# Side-chain swaps in a minibinder for a plant phosphotransfer protein

The target is histidine-containing phosphotransfer protein 4-like, from Anacardiaceae.

Target sequence: MVGITLEQQLRNLLRSLHDQGILDLNFENVRRARARWDSQCLIEAVTALIDDLDVSMAETAGLMNLDEPELDYETLDCYIHQLQERSASIGGCRMVVACRNSQQAIDAKDKARCVETFEQVKQEYQTLRDALNNFLQLERYIMAYENRRNGAQGSA

Starting minibinder, 72 residues: SMTEEEGLEELEDAEGFAKFFVDSLAGLALRRAREAGTEEALEEALRVIRRAKEKGARFLRAAVEYVKEEMQ

Structure prediction before any mutation:
Amino acid sequence: MVGITLEQQLRNLLRSLHDQGILDLNFENVRRARARWDSQCLIEAVTALIDDLDVSMAETAGLMNLDEPELDYETLDCYIHQLQERSASIGGCRMVVACRNSQQAIDAKDKARCVETFEQVKQEYQTLRDALNNFLQLERYIMAYENRRNGAQGSA
Amino acid sequence: SMTEEEGLEELEDAEGFAKFFVDSLAGLALRRAREAGTEEALEEALRVIRRAKEKGARFLRAAVEYVKEEMQ
């Protein structure tokens, strides 16, 4: 197999995600900023974001209780807005769109539509989550490779 | 060398990243503290947030020094 550098693999992943609409230019700006100063901070921040979103998704799912005749639309509105803002901060544009669709259903107080749009939010979150985890795996490999190369350099 | 416009853009990107970093760690820490509901969990969240803010501030200072060096 012809070797592709870890940096090229990362660029290919980010381009593919952008072409699919999973991540937009906001994520590229965040990644570029870390390249100057502290790539470990980016890994830490993205990991914390995923952990926070996992909990927020579970809490929101609990508010989508199908056994109740009406949902708690006020609390649900707050949670969906938070999901949208956190997803926007990382450039998850498809996730943001799914959250906006859910927001419209909540505003209309349409329970059936809230349930339907939240299923799409869950699907888009899984897609975003998988993409971010793939990014983190490559980023950790790149950092590990760079550290070993820097430690081996210096015979000249 | 870096132009003044490029320098401003770099600092804006750095500020955005620092905010993203602090907000991510603070959001998770506060959620965990709220769920635990103990004074001990609140103190831990405050330590996490304080540390995140310190690291964000160090990042911004480093970005300022980098831009100053590159712009001459």
């Amino acid at each position: 197999m012809v070797g592709i550098t870890l940096e090229q693999q990362l660029r290919n992943l980010l381009r593919s995600l952008h072409d699919q609409g999973i991540l937009d230019l906001n994520f590229e700006n965040v990644r570029r900023a870390r390249a100057r100063w502290d790539s470990q901070c980016l890994i830490e921040a993205v990991t914390a974001l995923i952990d926070d979103l996992d909990v927020s998704m579970a809490e929101t799912a609990g508010l989508m209780n199908l056994d109740e005749p009406e949902l708690d639309y006020e609390t649900l509105d707050c949670y969906i807005h938070q999901l949208q803002e956190r997803s926007a901060s990382i450039g998850g544009c498809r996730m943001v769109v799914a959250c906006r669709n859910s927001q419209q259903a909540i505003d209309a107080k349409d329970k059936a539509r809230c349930v339907e749009t939240f299923e799409q939010v869950k699907q888009e979150y899984q897609t975003l989550r998988d993409a971010l985890n793939n990014f983190l795996q490559l980023e950790r490999y790149i950092m590990a490779y760079e550290n070993r190369r820097n430690g081996a350099q210096g015979s000249a | 060398s870096m132009t003044e416009e490029e320098g401003l853009e770099e600092l804006e990107d750095a500020e955005g990243f620092a905010k993203f970093f602090v907000d991510s760690l603070a959001g998770l820490a506060l959620r965990r503290a709220r769920e635990a509901g103990t004074e001990e969990a609140l103190e831990e969240a405050l330590r996490v947030i304080r540390r995140a803010k310190e690291k964000g501030a160090r990042f911004l200072r480093a970005a300022v020094e980098y831009v100053k060096e590159e712009m001459q």

The site lies on the target's helices. Val30, Leu42, Ala45, Val46, Leu49 and Ile90 form a nonpolar patch, with Arg36 and Trp37 to one side, Arg86 nearby, and an acidic stretch running through Glu44, Asp51, Asp52 and Glu59. The binder meets this surface mainly with helix 1, supported by helix 2.

All structures and outcomes here are computed, and none has been checked by experiment. Each round is compared with the parent, the best design so far.

## Round 1

Swapping phenylalanine 20 to tyrosine and phenylalanine 21 to valine probably leaves the binder holding the target far less tightly, as modelled. In the parent's helix 1, Phe20 rests against target Ala45, Leu49, Ser89 and Ile90, and Phe21 covers target Cys41 and Ala45. The variant cannot be placed reliably. A hydroxyl in nonpolar surroundings, the loss of a ring, or both could be responsible.

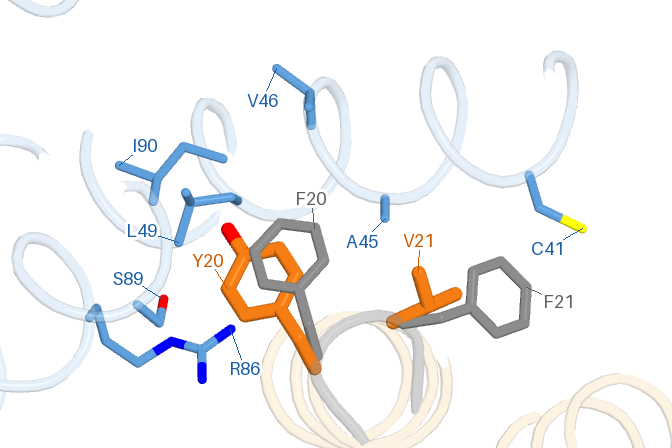
Phenylalanine 20 to tyrosine and phenylalanine 21 to valine are laid onto the parent's pose, with old side chains gray, new ones orange, and target residues including Cys41, Ala45 and Leu49 blue. Dashes in these pictures mark polar contacts in a single prediction; a bond that most other predictions lack is treated as absent in the text.

## Round 2

In terms of predicted binding, serine 24 to threonine makes the binder inferior to the parent. Ser24, on helix 1, sits against target Ala45 and hydrogen-bonds to target Arg86. Threonine keeps a hydroxyl, so its added methyl may be the difficulty, but there is no dependable pose to confirm crowding.

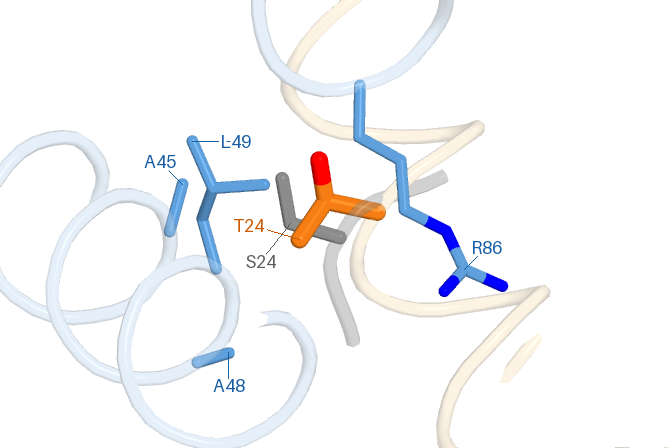
Serine 24 to threonine is shown with target Ala45, Ala48, Leu49 and Arg86.

## Round 3

It seems from the prediction that the phenylalanine 59 to isoleucine variant binds far more strongly than the parent. Both side chains reach from helix 2 to target Trp37, while binder Glu10 now packs against its salt-bridge partner, target Arg36. A smaller, branched group may fit the indole better, though the contacts hardly explain so large a gain. This variant becomes the parent.

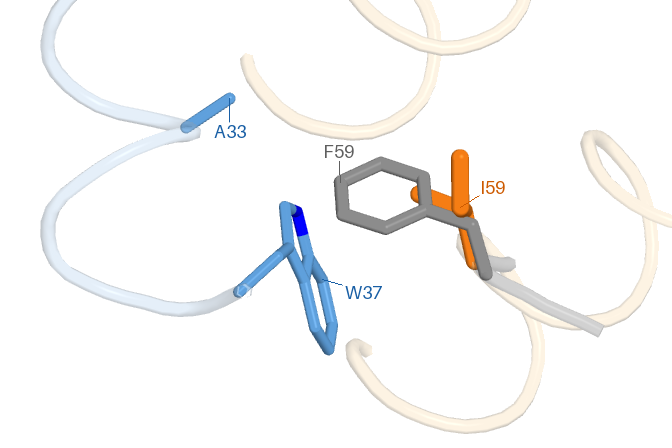
Phenylalanine 59 to isoleucine is shown beside target Ala33 and Trp37.

## Round 4

If alanine 63 is swapped to valine, binding is expected to be poorer. This helix 2 position touches target Trp37 either way, so the contacts offer no clear cause. There may be little room for branching beside the ring. Ala63 stays.

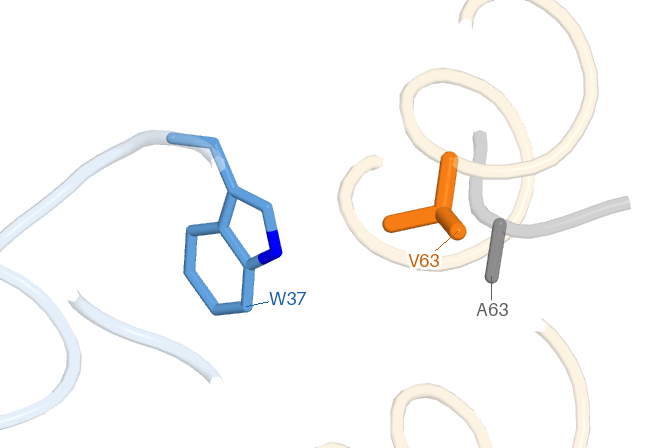
Alanine 63 to valine appears next to target Trp37.

## Round 5

Glutamate 10 to arginine is predicted to be strongly unfavorable for binding. On helix 1, Glu10 forms a salt bridge with target Arg36, whereas Arg10 lies against target Asn29. The pose shifts, and binder Phe17 loses target Ala33. Replacing an attractive pair with two positive charges plausibly drives the move.

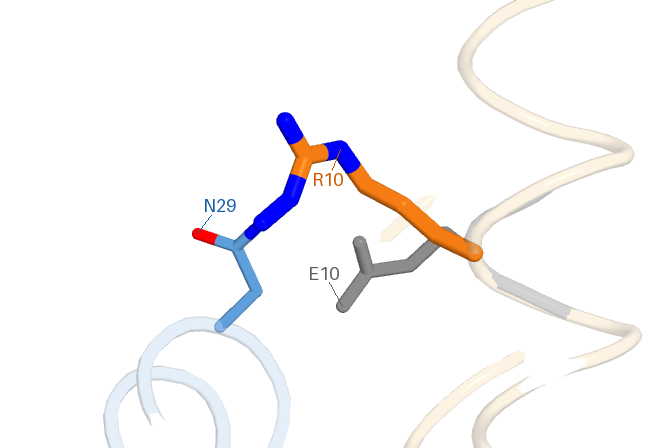
Glutamate 10 to arginine is shown near target Asn29, with the parent laid onto the new pose.

## Round 6

Leucine 28 to isoleucine probably leaves modelled binding much weaker. Both isomers reach from helix 1 to target Ala48, Asp51 and Asp52, so the contacts leave the drop unexplained. Branching next to the backbone may suit the helix or the local fit less well.

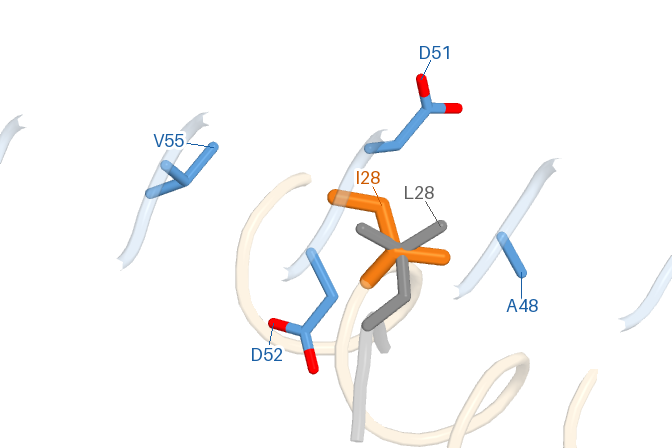
Leucine 28 to isoleucine appears with target Ala48, Asp51, Asp52 and Val55.

## Round 7

For computed binding, aspartate 13 to arginine with phenylalanine 20 to valine makes the binder far inferior to the parent. Asp13, on helix 1, pairs with target Arg32, and in this parent Phe20 also reaches target Val30 and Val46. No trustworthy pose emerges. Charge repulsion and lost nonpolar packing are both plausible causes.

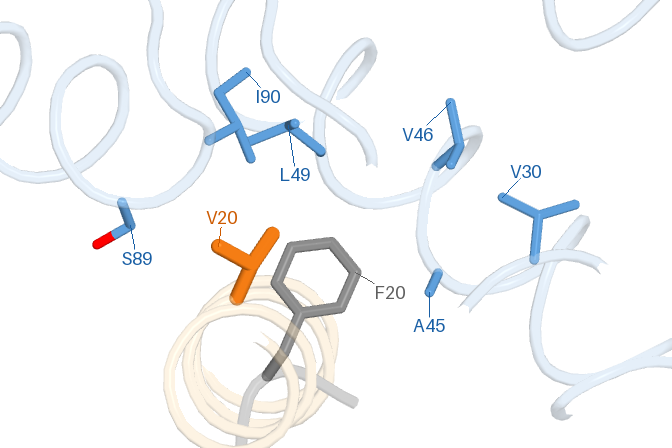
Phenylalanine 20 to valine is shown among target Val30, Val46, Leu49 and Ile90.

## Round 8

The variant with glutamate 10 to glutamine and alanine 63 to isoleucine seems, as modelled, to bind far less strongly than the parent. Neutral Gln10 gives up target Arg36 and only grazes target Asn29. Ile63 keeps no consistent contact where alanine touches target Trp37, and binder Phe20 loses target Val30. Either swap could contribute, since both positions also fare worse when changed alone to other residues.

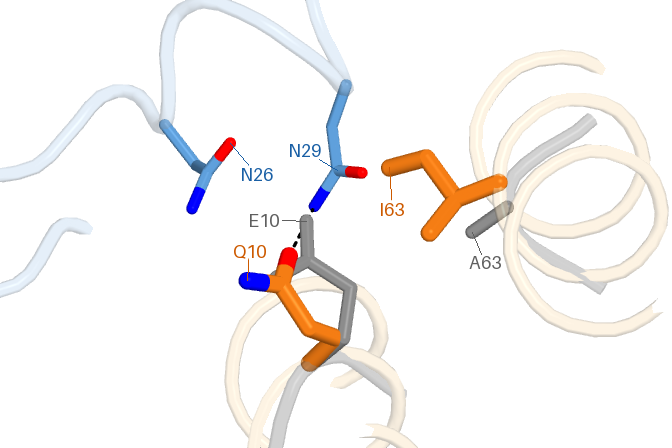
Glutamate 10 to glutamine and alanine 63 to isoleucine are shown with target Asn26 and Asn29, the parent laid onto the new pose.

## Round 9

If lysine 55 is swapped to tyrosine, predicted binding is much poorer. Lys55, on helix 2, lies along target Cys41 and forms a salt bridge with target Glu44. The variant's placement is uncertain, but a rigid, neutral ring presumably substitutes badly for a flexible, charged chain.

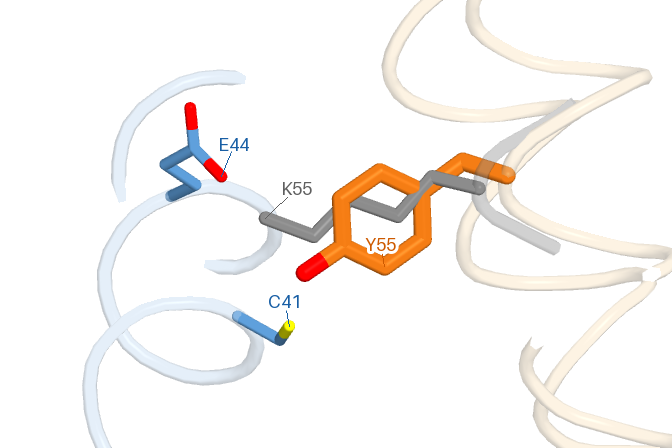
Lysine 55 to tyrosine is laid onto the parent's pose beside target Cys41 and Glu44.

## Round 10

Phenylalanine 20 to valine with leucine 28 to tyrosine is computed to be highly unfavorable for binding. The parent's Phe20 fills the nonpolar patch and its Leu28 meets target Ala48, Asp51 and Asp52, but the variant finds no convincing pose. Valine may underfill one site while tyrosine crowds the other.

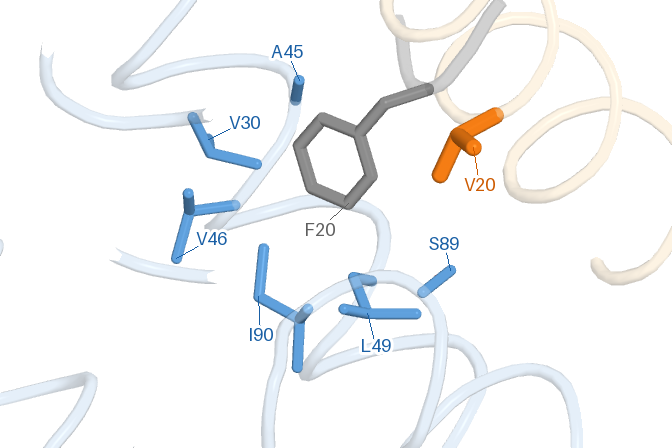
Phenylalanine 20 to valine appears with target Ala45, Leu49, Ser89 and Ile90.

## Round 11

Phenylalanine 20 to glycine probably leaves the binder far less tightly bound, by prediction. The ring spanning the target's nonpolar patch is gone, and no clear binding arrangement remains. This lone swap shows that position 20 matters in its own right, although glycine may loosen the helix as well as remove packing.

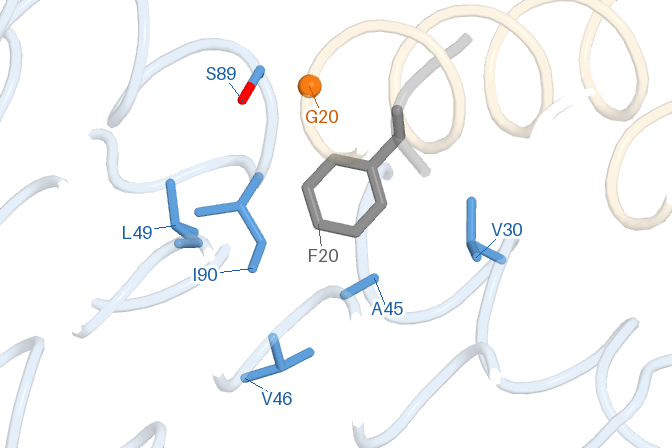
Phenylalanine 20 to glycine is shown with target Val30, Ala45, Val46, Leu49, Ser89 and Ile90.

## Round 12

In terms of expected binding, aspartate 23 to leucine with alanine 62 to glycine makes the binder far inferior to the parent. Asp23 on helix 1 only brushes target Arg86, while Ala62 on helix 2 touches target Trp37. With no reliable pose, lost charge attraction cannot be separated from lost packing or a floppier helix.

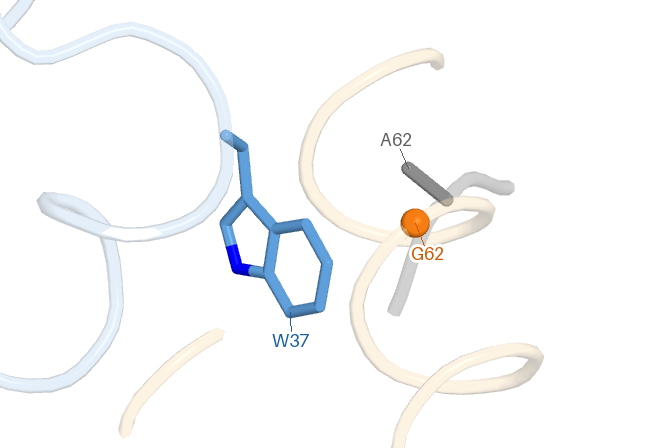
Alanine 62 to glycine appears beside target Trp37.

## Round 13

It seems that the variant with leucine 28 to phenylalanine and isoleucine 59 to leucine has far weaker predicted binding than the parent. Phe28 keeps target Asp51 and Asp52 and adds a backbone hydrogen bond to the latter, but loses target Ala48. Leu59 keeps target Trp37 and adds target Cys41. Shape may matter more than added contacts, though neither swap is isolated.

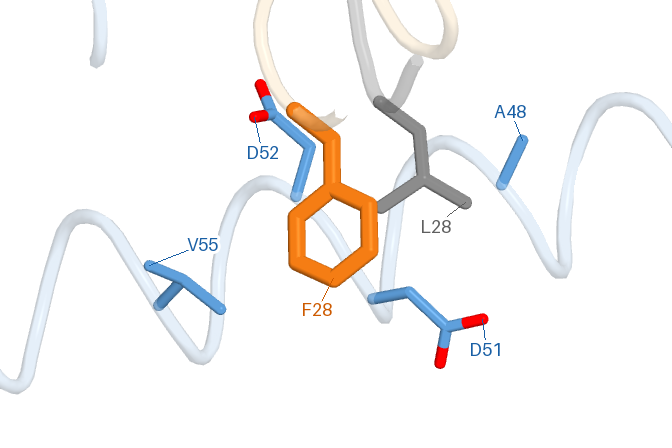
Leucine 28 to phenylalanine is shown with target Ala48, Asp51, Asp52 and Val55.

## Round 14

If phenylalanine 17 goes to glutamine and alanine 63 to tyrosine, binding is expected to be much poorer. Phe17, on helix 1, nestles among target Val30, Ala33, Cys41 and Leu42, and binder Ala63 adjoins target Trp37. The variant has no settled pose. An amide may suit the nonpolar site poorly, and tyrosine may crowd the indole.

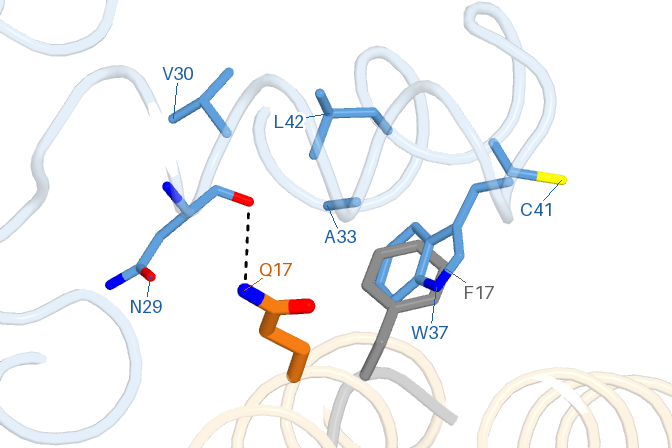
Phenylalanine 17 to glutamine appears among target Val30, Ala33, Cys41 and Leu42.

## Round 15

Serine 24 to glutamate with tyrosine 66 to phenylalanine is modelled as very unfavorable for binding. In the parent, Ser24 touches target Ala45, and Tyr66 on helix 2 leans on target Arg36. The variant's position is unresolved. Glutamate may be too large, consistent with the threonine result, but the missing tyrosine hydroxyl could also matter.

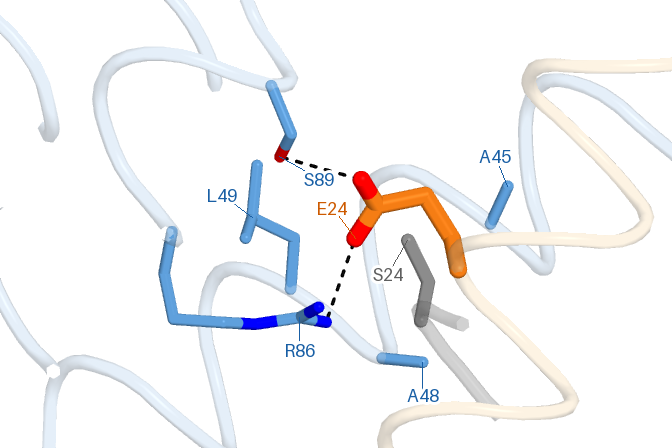
Serine 24 to glutamate is shown with target Ala45, Leu49 and Arg86.

## Round 16

Glycine 27 to serine probably leaves the binder holding the target more tightly, as computed. Gly27, on helix 1, scarcely reaches target Asp52, whereas serine hydrogen-bonds to it. A small donor suits a carboxylate, and replacing glycine may also steady the helix. Ser27 joins Ile59 in the parent.

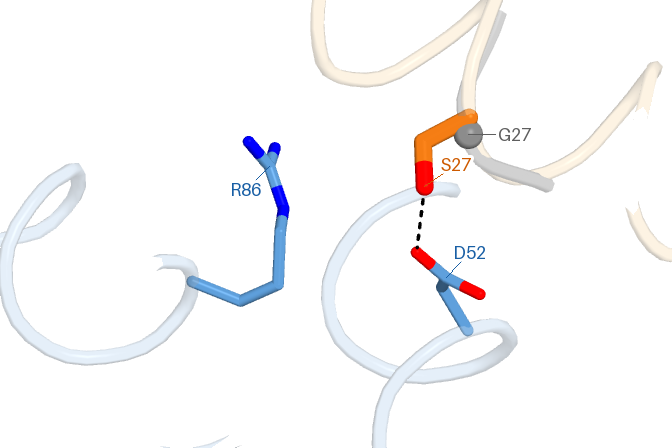
Glycine 27 to serine appears with target Asp52 and Arg86.

## Round 17

For predicted binding, phenylalanine 21 to tyrosine with glutamate 35 to leucine makes the binder superior to the parent. Tyr21 retains target Cys41 and Ala45 and adds packing and a hydrogen bond with target Glu44. Farther along helix 1, Leu35 rests against target Glu59, replacing a close pairing of negative charges.

Binder Arg34 gains a salt bridge to target Glu59 and binder Arg31 a hydrogen bond to target Gln82, while binder Ser24 loses one to target Arg86. The new bonds and relieved repulsion may both help, but neither swap can take sole credit. Both are kept.

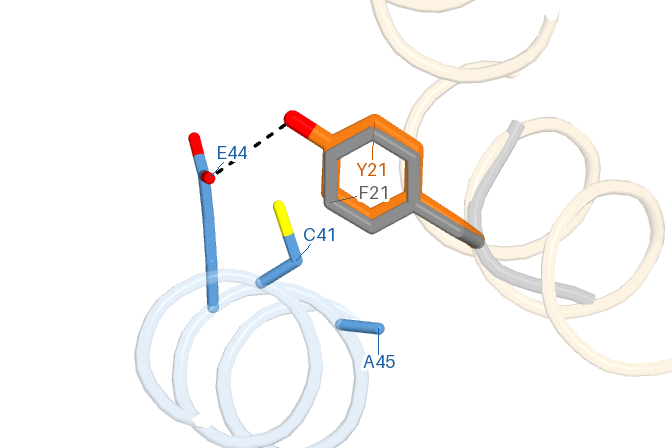
Phenylalanine 21 to tyrosine is shown with target Cys41, Glu44 and Ala45.

## The resulting design

The best design carries phenylalanine 21 to tyrosine, glycine 27 to serine, glutamate 35 to leucine and phenylalanine 59 to isoleucine. Its predicted binding is far better than the start's, and its interface is modelled with confidence.

Final sequence: SMTEEEGLEELEDAEGFAKFYVDSLASLALRRARLAGTEEALEEALRVIRRAKEKGARILRAAVEYVKEEMQ

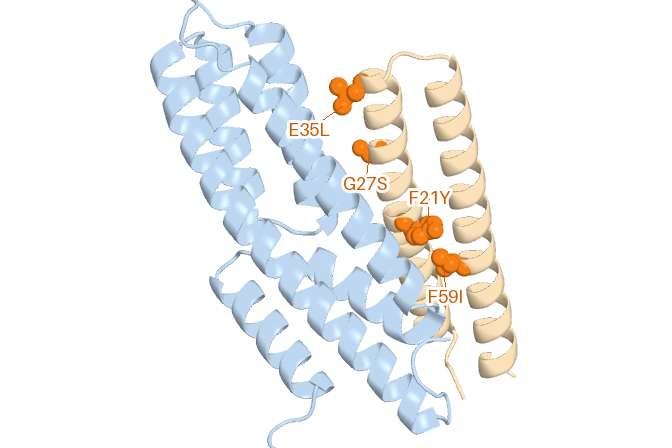
The whole final complex shows the target in pale blue and the binder in pale orange, with side chains that differ from the start as orange spheres.

## What this target wants

The predictions favor an aromatic core on binder helix 1, with Phe17 and Phe20 on the nonpolar patch and Tyr21 reaching target Glu44. Beside it, they favor small serines at 24 and 27 and leucine at 28. Binder Arg31, Arg32 and Arg34 complement target Asp51, Asp52 and Glu59, with an uncharged residue at binder position 35.

On helix 2, they favor isoleucine over phenylalanine at 59 and alanine at 63, both against target Trp37, along with lysine at 55. Binder Tyr66 remains against target Arg36.

They disfavor removing the ring at binder position 20, branching near the backbone at 24, 28 or 63, and tyrosine at 55. Arginine at 10 is also disfavored, although Glu10 is not among the final contacts. Evidence for positions 17, 21, 35 and 66 comes only from paired swaps, so those preferences are less certain.